# Antibody swaps against an AsnC family transcriptional regulator

The target is an AsnC family transcriptional regulator from Haematobacter, possibly a single domain of it.

Target sequence: MRCIFVQLRCTPGKTYAVADAIYDREVVSELYSTSGEWDLLAKIYIPEEEDTGRWLADNLFDIADIQRSLTTMTFKAF

Starting antibody Fv, with each chain numbered sequentially (H: marks heavy, L: light, and unprefixed residues are the target's): VH: QVQLQQPGTELVKPGASVKLSCKASGYIYYFDRIHWVKQRPGQGLEWIGHIKLYDGKTNYNEKFKRMATLTVDKSSSTAYMQLSSLTSEDSAVYYCARADYFGTHRIHYWGQGTSVTVSS VL: EIQMTQTTSSLSASLGDRVTISCRASQDVSYRLNWYQQKPDGTVKLLIYYTSLLASGVPSRFSGSGSGTDYSLTISNLEQEDIATYFCQQRYNGLTTFGGGTKLEIK

Predicted starting complex, target first:
Amino acid sequence: MRCIFVQLRCTPGKTYAVADAIYDREVVSELYSTSGEWDLLAKIYIPEEEDTGRWLADNLFDIADIQRSLTTMTFKAF
Amino acid sequence: QVQLQQPGTELVKPGASVKLSCKASGYIYYFDRIHWVKQRPGQGLEWIGHIKLYDGKTNYNEKFKRMATLTVDKSSSTAYMQLSSLTSEDSAVYYCARADYFGTHRIHYWGQGTSVTVSS
Amino acid sequence: EIQMTQTTSSLSASLGDRVTISCRASQDVSYRLNWYQQKPDGTVKLLIYYTSLLASGVPSRFSGSGSGTDYSLTISNLEQEDIATYFCQQRYNGLTTFGGGTKLEIK
Repeated sequence: MRCIFVQLRCTPGKTYAVADAIYDREVVSELYSTSGEWDLLAKIYIPEEEDTGRWLADNLFDIADIQRSLTTMTFKAF
Repeated sequence: QVQLQQPGTELVKPGASVKLSCKASGYIYYFDRIHWVKQRPGQGLEWIGHIKLYDGKTNYNEKFKRMATLTVDKSSSTAYMQLSSLTSEDSAVYYCARADYFGTHRIHYWGQGTSVTVSS
Repeated sequence: EIQMTQTTSSLSASLGDRVTISCRASQDVSYRLNWYQQKPDGTVKLLIYYTSLLASGVPSRFSGSGSGTDYSLTISNLEQEDIATYFCQQRYNGLTTFGGGTKLEIK
């Protein structure tokens, strides 16, 4: 499993609806609401053989009311 | 520590209803769901449905939709499942279960189960 | 609904053995596969989520693998406390079903 972090900007007033949809898909390990320019922070494990961009498009980014995203790839856990 | 408290046994007559309780302890998160699961003796687990503790929204397994009703009393952090028109096939242990509270959202904590016996 | 099949209903092994429990889905569940342990006293806990991720506090001798329709739980170095029934669970698209369970006994 490859670990990545995704920050999401949601349509104003829709953050909890986006979070509910993410929960029901069971595609994230951890999900947090955050302050600042981003609304949600997701910790995601992706199978090593999967393409990260395609996986996100198929499993996360088709959820309504996601306006922007930022994906942070990780290399090593300490 | 998060715990779920269920009564140990219920004895009911055929055709009657029963209301099972599941009291959650610890912090209640907005997305907390209580799941209900049936297990007949010597059988596997069957998912009945879940209810969100915070707002009472429900999701049911279609198989149980006509006989099970899930409710919540938010002030006491207690979820309820009412089972209607019971038959001997409804004799089972009924578990409630709750997701891990911070971020993981997997069914993680289980009650000890309530043993329901339907007999005349 | 997605059917979950555990073809082995009962299994005996010796302490220290490595055992593998299989679970098959009626359709692709895309890694949304969990494993639960039910002790003889009825106590249930989560072992593995999302195919291979260890739940908090679960010993590393438990591992999960699989993809598509075929998944497995492996217990290495079997211990007395591992006497239990093991259930797989799928959660594809918000609905969930459990496998029939595999009862593990120590001979």

All structures and binding effects here are computational predictions that await experimental testing.

## Trial 1: L:R91K

L:Arg91, in CDR-L3, lies against the target's loop residue Glu26 and forms a salt bridge with it. With lysine here, predicted affinity is about the same, and the parent sequence, the best design so far, is kept. L:Lys91 makes both contacts, probably because it offers a similar flexible, positively charged chain.

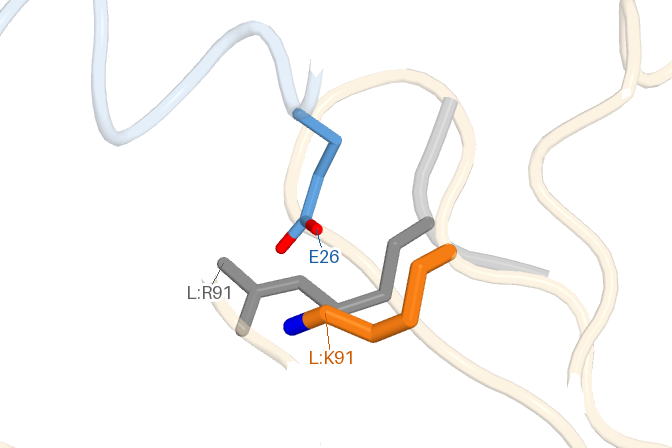
L:R91K beside Glu26, with the old side chain gray, the new one orange and target residues blue. The close-ups each come from a single predicted structure, whose polar contacts are dashed; only those that persist from model to model count as bonds in the text.

## Trial 2: L:L53T

L:Leu53 of CDR-L2 rests on Met1 and Tyr45. The swap to threonine is expected to hurt and is dropped. L:Thr53 only grazes Met1, while L:Tyr31 and L:Tyr49 lose their hydrogen bonds to Glu49 and Ser29, respectively. A shorter, more polar side chain probably covers this hydrophobic patch poorly, and new CDR-H3 contacts do not compensate.

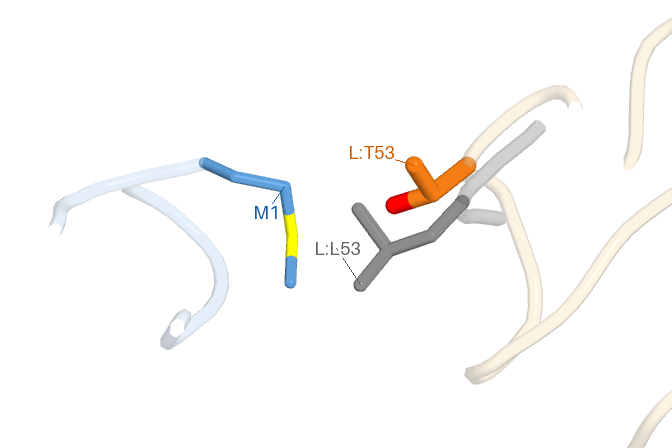
L:L53T near Met1, with the old binder overlaid on the new pose.

## Trial 3: L:R32G

In CDR-L1, L:Arg32 hydrogen-bonds to Asn59 and the backbone of Arg25. The glycine variant scores below the parent sequence. L:Gly32 makes only a glancing contact with Met1, the pose shifts, and H:Arg33 loses its salt bridge to Asp20. Arginine's reach and multiple donors appear to fix the antibody's position by tying it to two target sites.

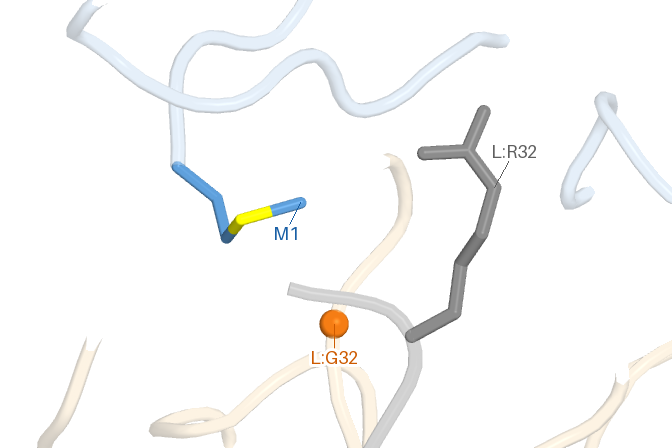
L:R32G near Met1, with the old binder superimposed on the new pose.

## Trial 4: H:R106I

H:Arg106 of CDR-H3 lightly brushes Val28 and Ser29. Isoleucine lowers predicted affinity and is not kept. It has no lasting target contact, and the L:Tyr49 bond to Ser29 disappears. The old contacts are too slight to explain much, though a long cation may suit the neighborhood of acidic Glu26.

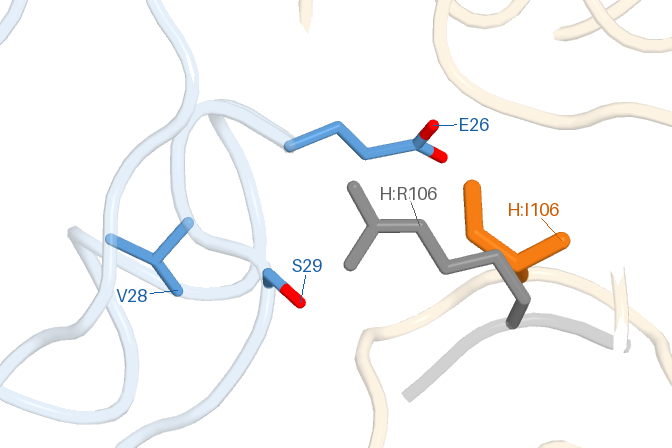
H:R106I with Glu26, Val28 and Ser29.

## Trial 5: L:Y31L

L:Tyr31, in CDR-L1, leans on Pro47 and hydrogen-bonds to Glu49. Leucine underperforms in silico, so tyrosine stays. L:Leu31 touches Met1 and Pro47 but cannot bond to the glutamate. This target loop seems to favor a ring for its proline combined with a hydroxyl for its carboxylate.

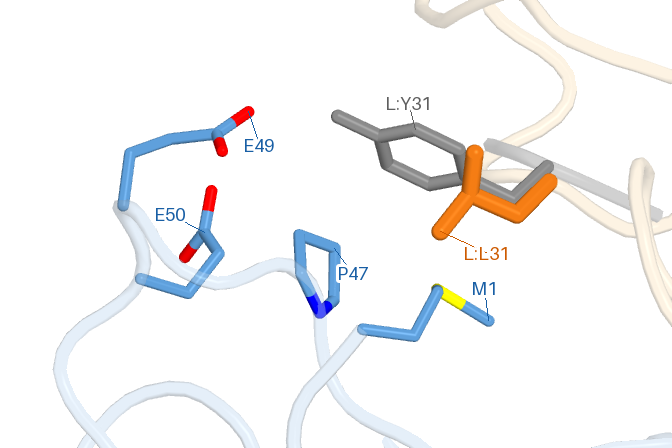
L:Y31L among Met1, Pro47, Glu49 and Glu50.

## Trial 6: H:Y30I

H:Tyr30 of CDR-H1 sits against the target's helical Tyr16. The swap to isoleucine is predicted to be tolerated, without gain, and the parent sequence stands. H:Ile30 still meets Tyr16, and H:Tyr101 picks up contact with Tyr23. Hydrophobic contact seems sufficient here, with or without a ring.

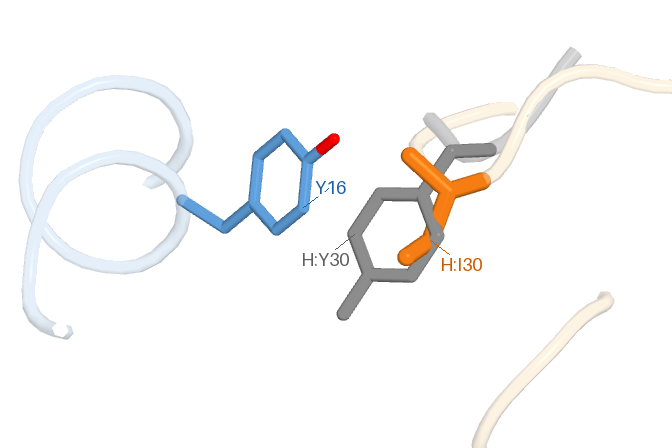
H:Y30I next to Tyr16.

## Trial 7: L:Y50F

L:Tyr50, in CDR-L2, contacts Met1. With phenylalanine, predicted affinity is higher, and this variant becomes the parent sequence. L:Phe50 reaches Trp55 as well as Met1. Nearby, L:Tyr31 settles against Glu49 and Glu50 and gains a bond to the latter, although L:Tyr49 releases Ser29. Removing the hydroxyl probably lets the ring sit more snugly among nonpolar side chains.

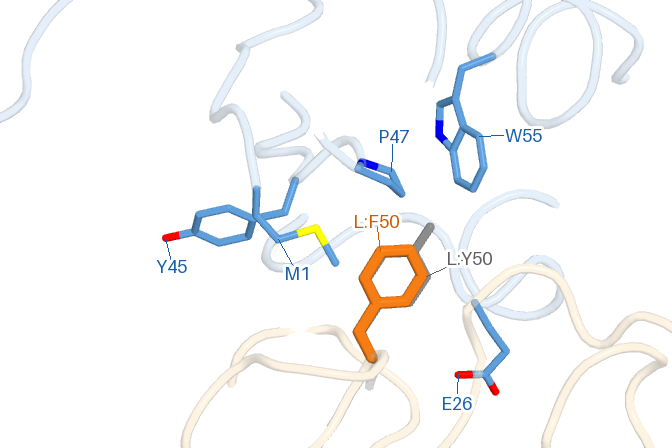
L:Y50F with Met1, Glu26, Tyr45, Pro47 and Trp55.

## Trial 8: L:R91S

L:Arg91 still holds Glu26 through packing and a salt bridge. Serine outperforms it in silico and joins the parent sequence. L:Ser91 touches Glu26 without the charge pairing, L:Arg32 now lies against that glutamate too, and H:Thr104 gains a hydrogen bond to Asp24. Since lysine offered no advantage, the benefit may lie in a small side chain leaving room for its neighbors. A salt bridge need not be the best use of a position.

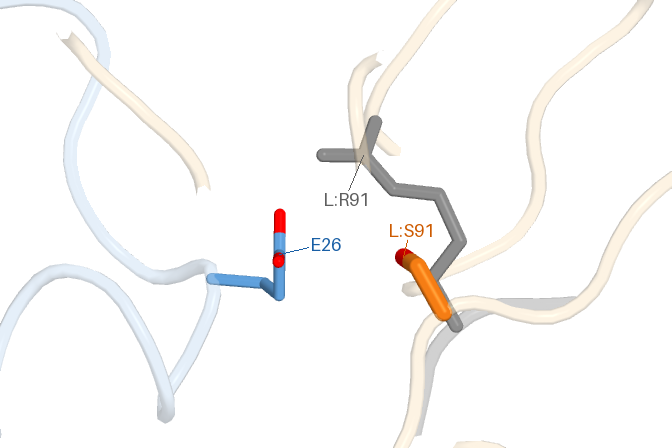
L:R91S beside Glu26.

## Trial 9: L:F50R

L:Phe50 now nestles against Met1, Pro47 and Trp55. The swap to arginine is predicted to be damaging and is discarded. L:Arg50 instead touches Val27 and hydrogen-bonds to the backbones of Glu26 and Tyr45. These polar bonds apparently cannot repay the loss of ring packing on three hydrophobic residues.

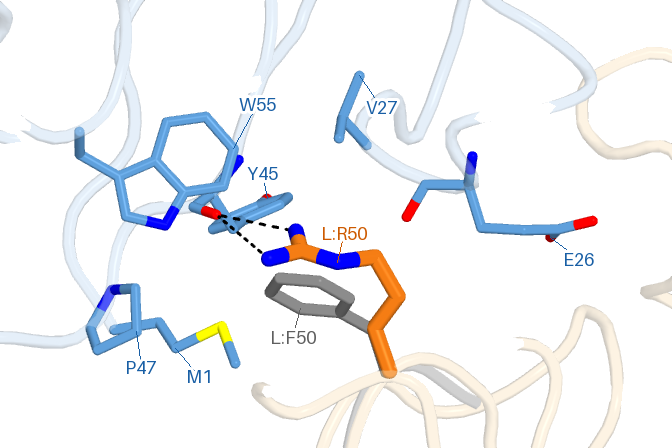
L:F50R with Met1, Glu26, Val27, Tyr45, Pro47 and Trp55.

## Trial 10: L:F50V

Valine takes the place of the same ring against Met1, Pro47 and Trp55. The variant scores below the parent sequence, which keeps phenylalanine. L:Val50 scarcely reaches Met1 and Glu26, though H:Arg106 gains a salt bridge to Glu26. Being nonpolar is evidently not enough, as valine is probably too short to span the patch.

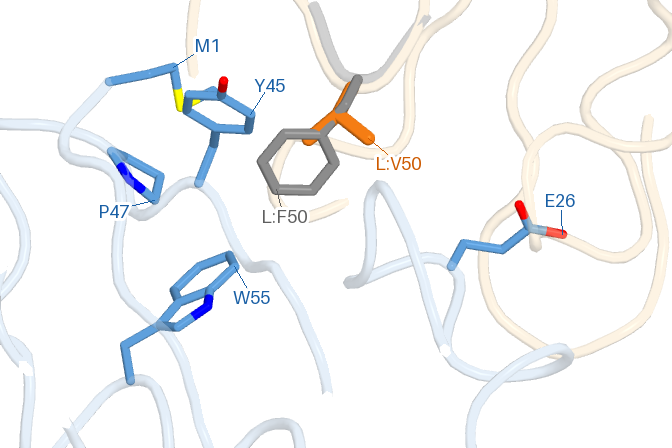
L:F50V with Met1, Glu26, Tyr45, Pro47 and Trp55.

## Trial 11: H:R106N

In the current parent sequence, H:Arg106 donates a hydrogen bond to the Val28 backbone. Asparagine is expected to hurt and is set aside. H:Asn106 just skims Glu26, and H:Phe102 loses contact with Glu30 and Leu31. Taken with isoleucine, this suggests that arginine's length and charge help seat CDR-H3 in a way that polarity alone cannot.

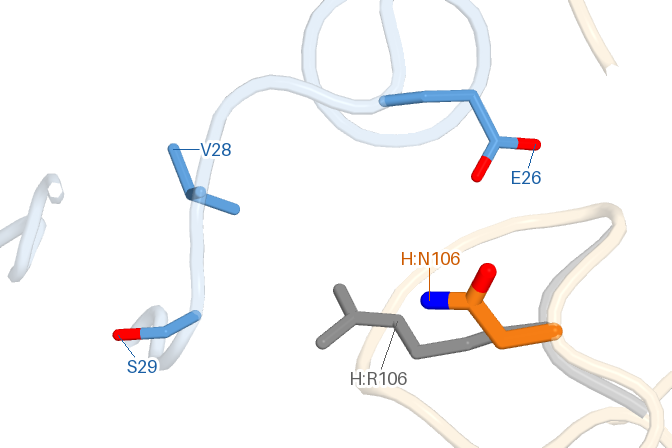
H:R106N with Glu26, Val28 and Ser29.

## Trial 12: L:S91Y

L:Ser91 lies against Glu26. Predicted affinity is lower with tyrosine, so serine remains. L:Tyr91 also touches Glu26, but L:Arg32 no longer does. The ring may crowd this spot, consistent with serine faring best of the four residues tried here.

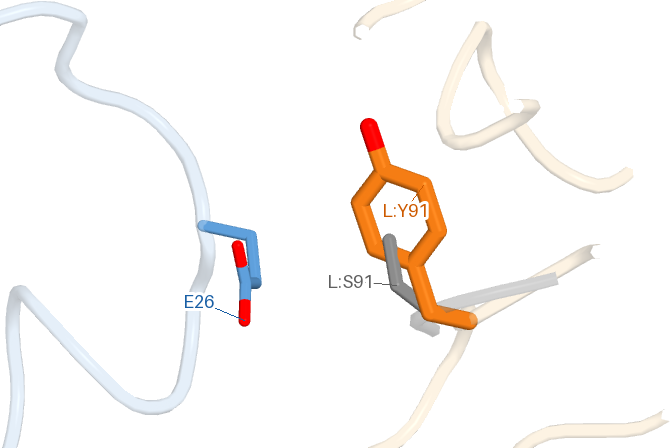
L:S91Y beside Glu26.

## Trial 13: L:G94Y

L:Gly94 of CDR-L3 has no persistent contact with the target. The swap to tyrosine is predicted to be advantageous and is carried forward. L:Tyr94 makes no stable contact either, but H:Thr104 gains a bond to the Asp24 backbone, and H:Arg106 meets Glu26 and bonds to its backbone. Losses include the salt bridge from H:Arg33 to Asp24. The effect appears indirect, perhaps through loop positioning, and the contacts do not establish its cause.

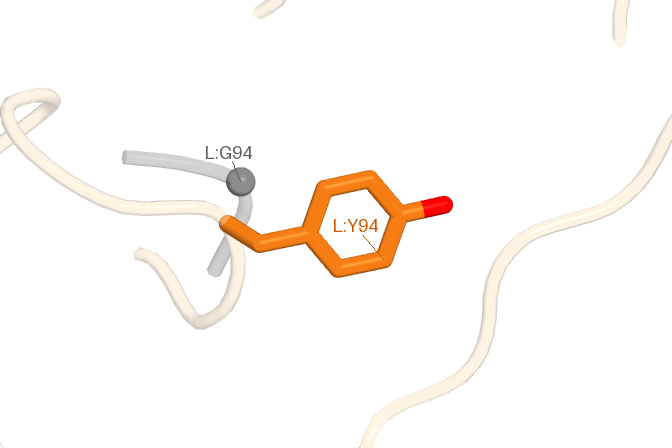
L:G94Y, with no target residue near enough to be drawn.

## Trial 14: H:F102Y

H:Phe102, in CDR-H3, spans Tyr23 and the strand residues Ser29, Glu30 and Leu31. Tyrosine scores level with the parent sequence and is not adopted. H:Tyr102 keeps the strand contacts but leaves Tyr23. Around Glu26, H:His105 loses a hydrogen bond while L:Arg32 and L:Ser91 gain packing. The ring seems to do the main work, with room for a hydroxyl.

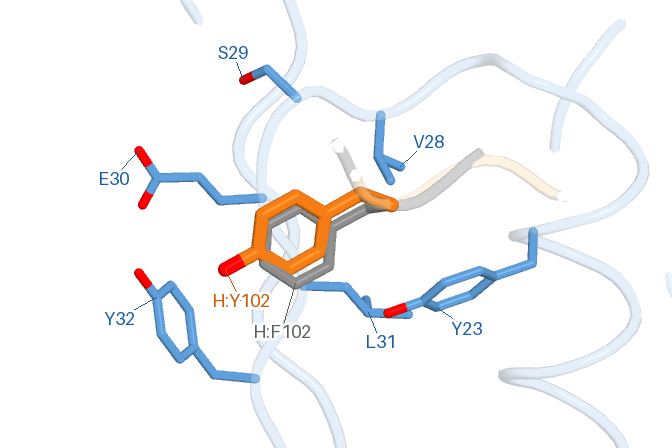
H:F102Y with Tyr23, Val28, Ser29, Glu30, Leu31 and Tyr32.

## Trial 15: H:T104H

H:Thr104 of CDR-H3 forms a web of hydrogen bonds with Tyr23, Asp24 and Glu26, many involving backbone atoms. The histidine variant underperforms in silico and is left behind. H:His104 bonds to Asp20, Asp24 and Glu26 and presses against Tyr23 and Asp24, but the bonds to the backbones of those last two vanish. So does the salt bridge from H:Lys52 to Asp20. Compact threonine probably fits this helix end more closely than an imidazole can.

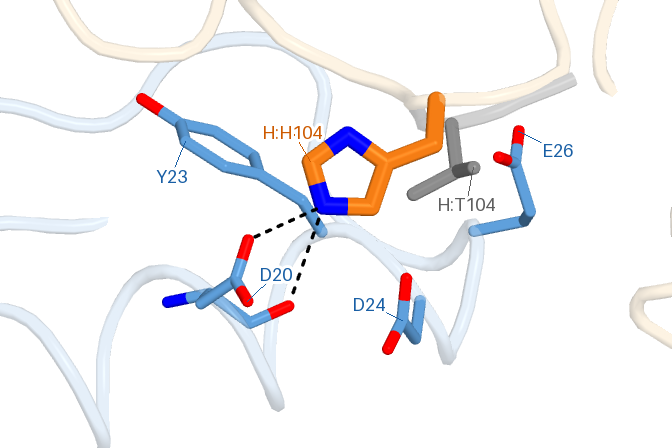
H:T104H with Asp20, Tyr23, Asp24 and Glu26.

## Trial 16: L:F50Y

This swap restores the original hydroxyl to L:Phe50, which packs against Met1, Pro47 and Trp55. Predicted affinity is lower, and phenylalanine is retained. L:Tyr50 keeps Met1 and hydrogen-bonds to Trp55, but no longer packs against Pro47 or Trp55. L:Tyr31 also loses packing on Glu49 and Trp55. In this second background, too, the patch appears to prefer a plain ring.

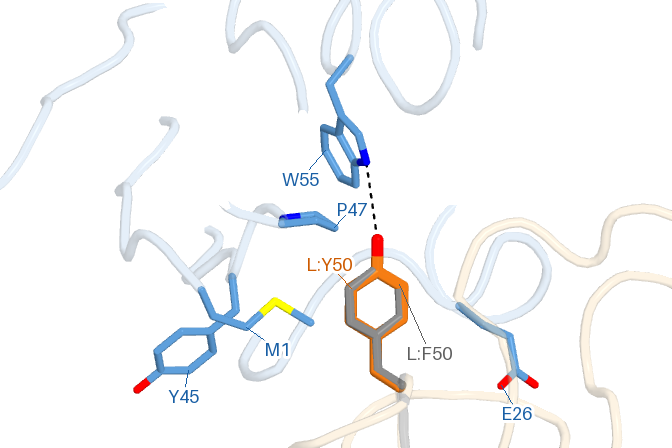
L:F50Y with Met1, Glu26, Tyr45, Pro47 and Trp55.

## Trial 17: H:Y29H

H:Tyr29 of CDR-H1 is in marginal contact with Tyr23. Histidine is predicted to be neutral, leaving the parent sequence as it is. H:His29 is just as peripheral, which probably explains why the choice of ring matters little.

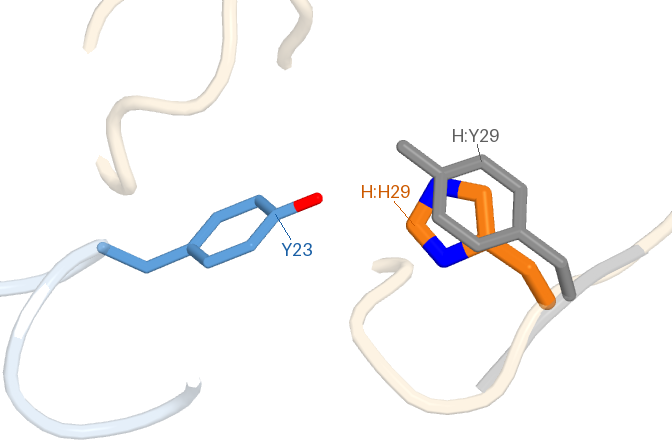
H:Y29H near Tyr23.

## Trial 18: H:G103P

H:Gly103, in CDR-H3, only brushes Tyr23 and Glu26. Proline scores far below the parent sequence and is rejected. H:Pro103 holds no target contact, H:Phe102 loses Ser29, and H:Thr104 loses its bonds to the Tyr23 backbone, although H:Arg33 regains Asp24. Proline restricts backbone angles and lacks an amide hydrogen, so it likely distorts the turn that positions both neighbors.

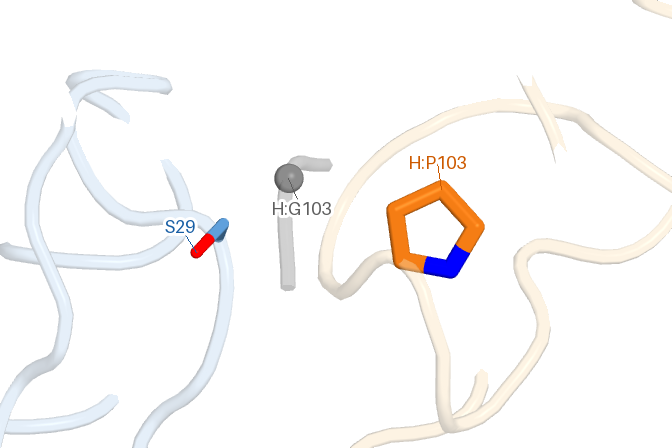
H:G103P near Ser29, with the old binder overlaid on the new pose.

## The resulting design

The best design overall is that of trial 13, carrying L:Y50F, L:R91S and L:G94Y. Its predicted affinity is far higher than that of the starting antibody, and its interface is modelled with confidence.

Final sequence: VH: QVQLQQPGTELVKPGASVKLSCKASGYIYYFDRIHWVKQRPGQGLEWIGHIKLYDGKTNYNEKFKRMATLTVDKSSSTAYMQLSSLTSEDSAVYYCARADYFGTHRIHYWGQGTSVTVSS VL: EIQMTQTTSSLSASLGDRVTISCRASQDVSYRLNWYQQKPDGTVKLLIYFTSLLASGVPSRFSGSGSGTDYSLTISNLEQEDIATYFCQQSYNYLTTFGGGTKLEIK

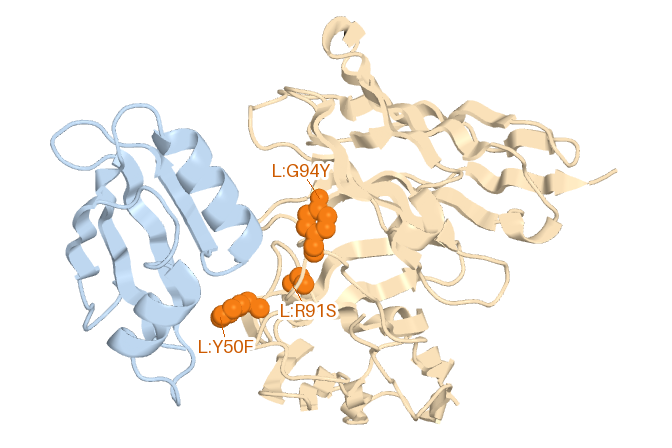
The final complex, with the target pale blue, the binder pale orange and side chains that differ from the start as orange spheres.

## What this target wants from a binder

On the light chain, the predictions favor phenylalanine at L:50 against Met1, Pro47 and Trp55, with leucine at L:53 on Tyr45. L:Tyr31 supplies both ring and hydroxyl to the loop bearing Glu49 and Glu50, and L:Arg32 links Asn59 to the Arg25 backbone. A small residue suits L:91, where serine hydrogen-bonds to Glu26 in the final model. Tyrosine at L:94 is favored for reasons that remain unclear.

On the heavy chain, they favor an aromatic ring at H:102, flexible glycine at H:103, compact threonine at H:104 and long, cationic arginine at H:106. Together with H:His105, this loop grips the target from Tyr23 to Leu31. H:Phe31 covers the target helix and H:Arg33 and H:Lys52 pair with Asp20, although these three are untested by swaps. H:29 and H:30 each accept the alternative tried.

The predictions argue most strongly against proline at H:103. They also discourage bulkier rings at L:91 and H:104, shortening the arginines at L:32 and H:106, and trading close packing at L:50 for extra hydrogen bonds.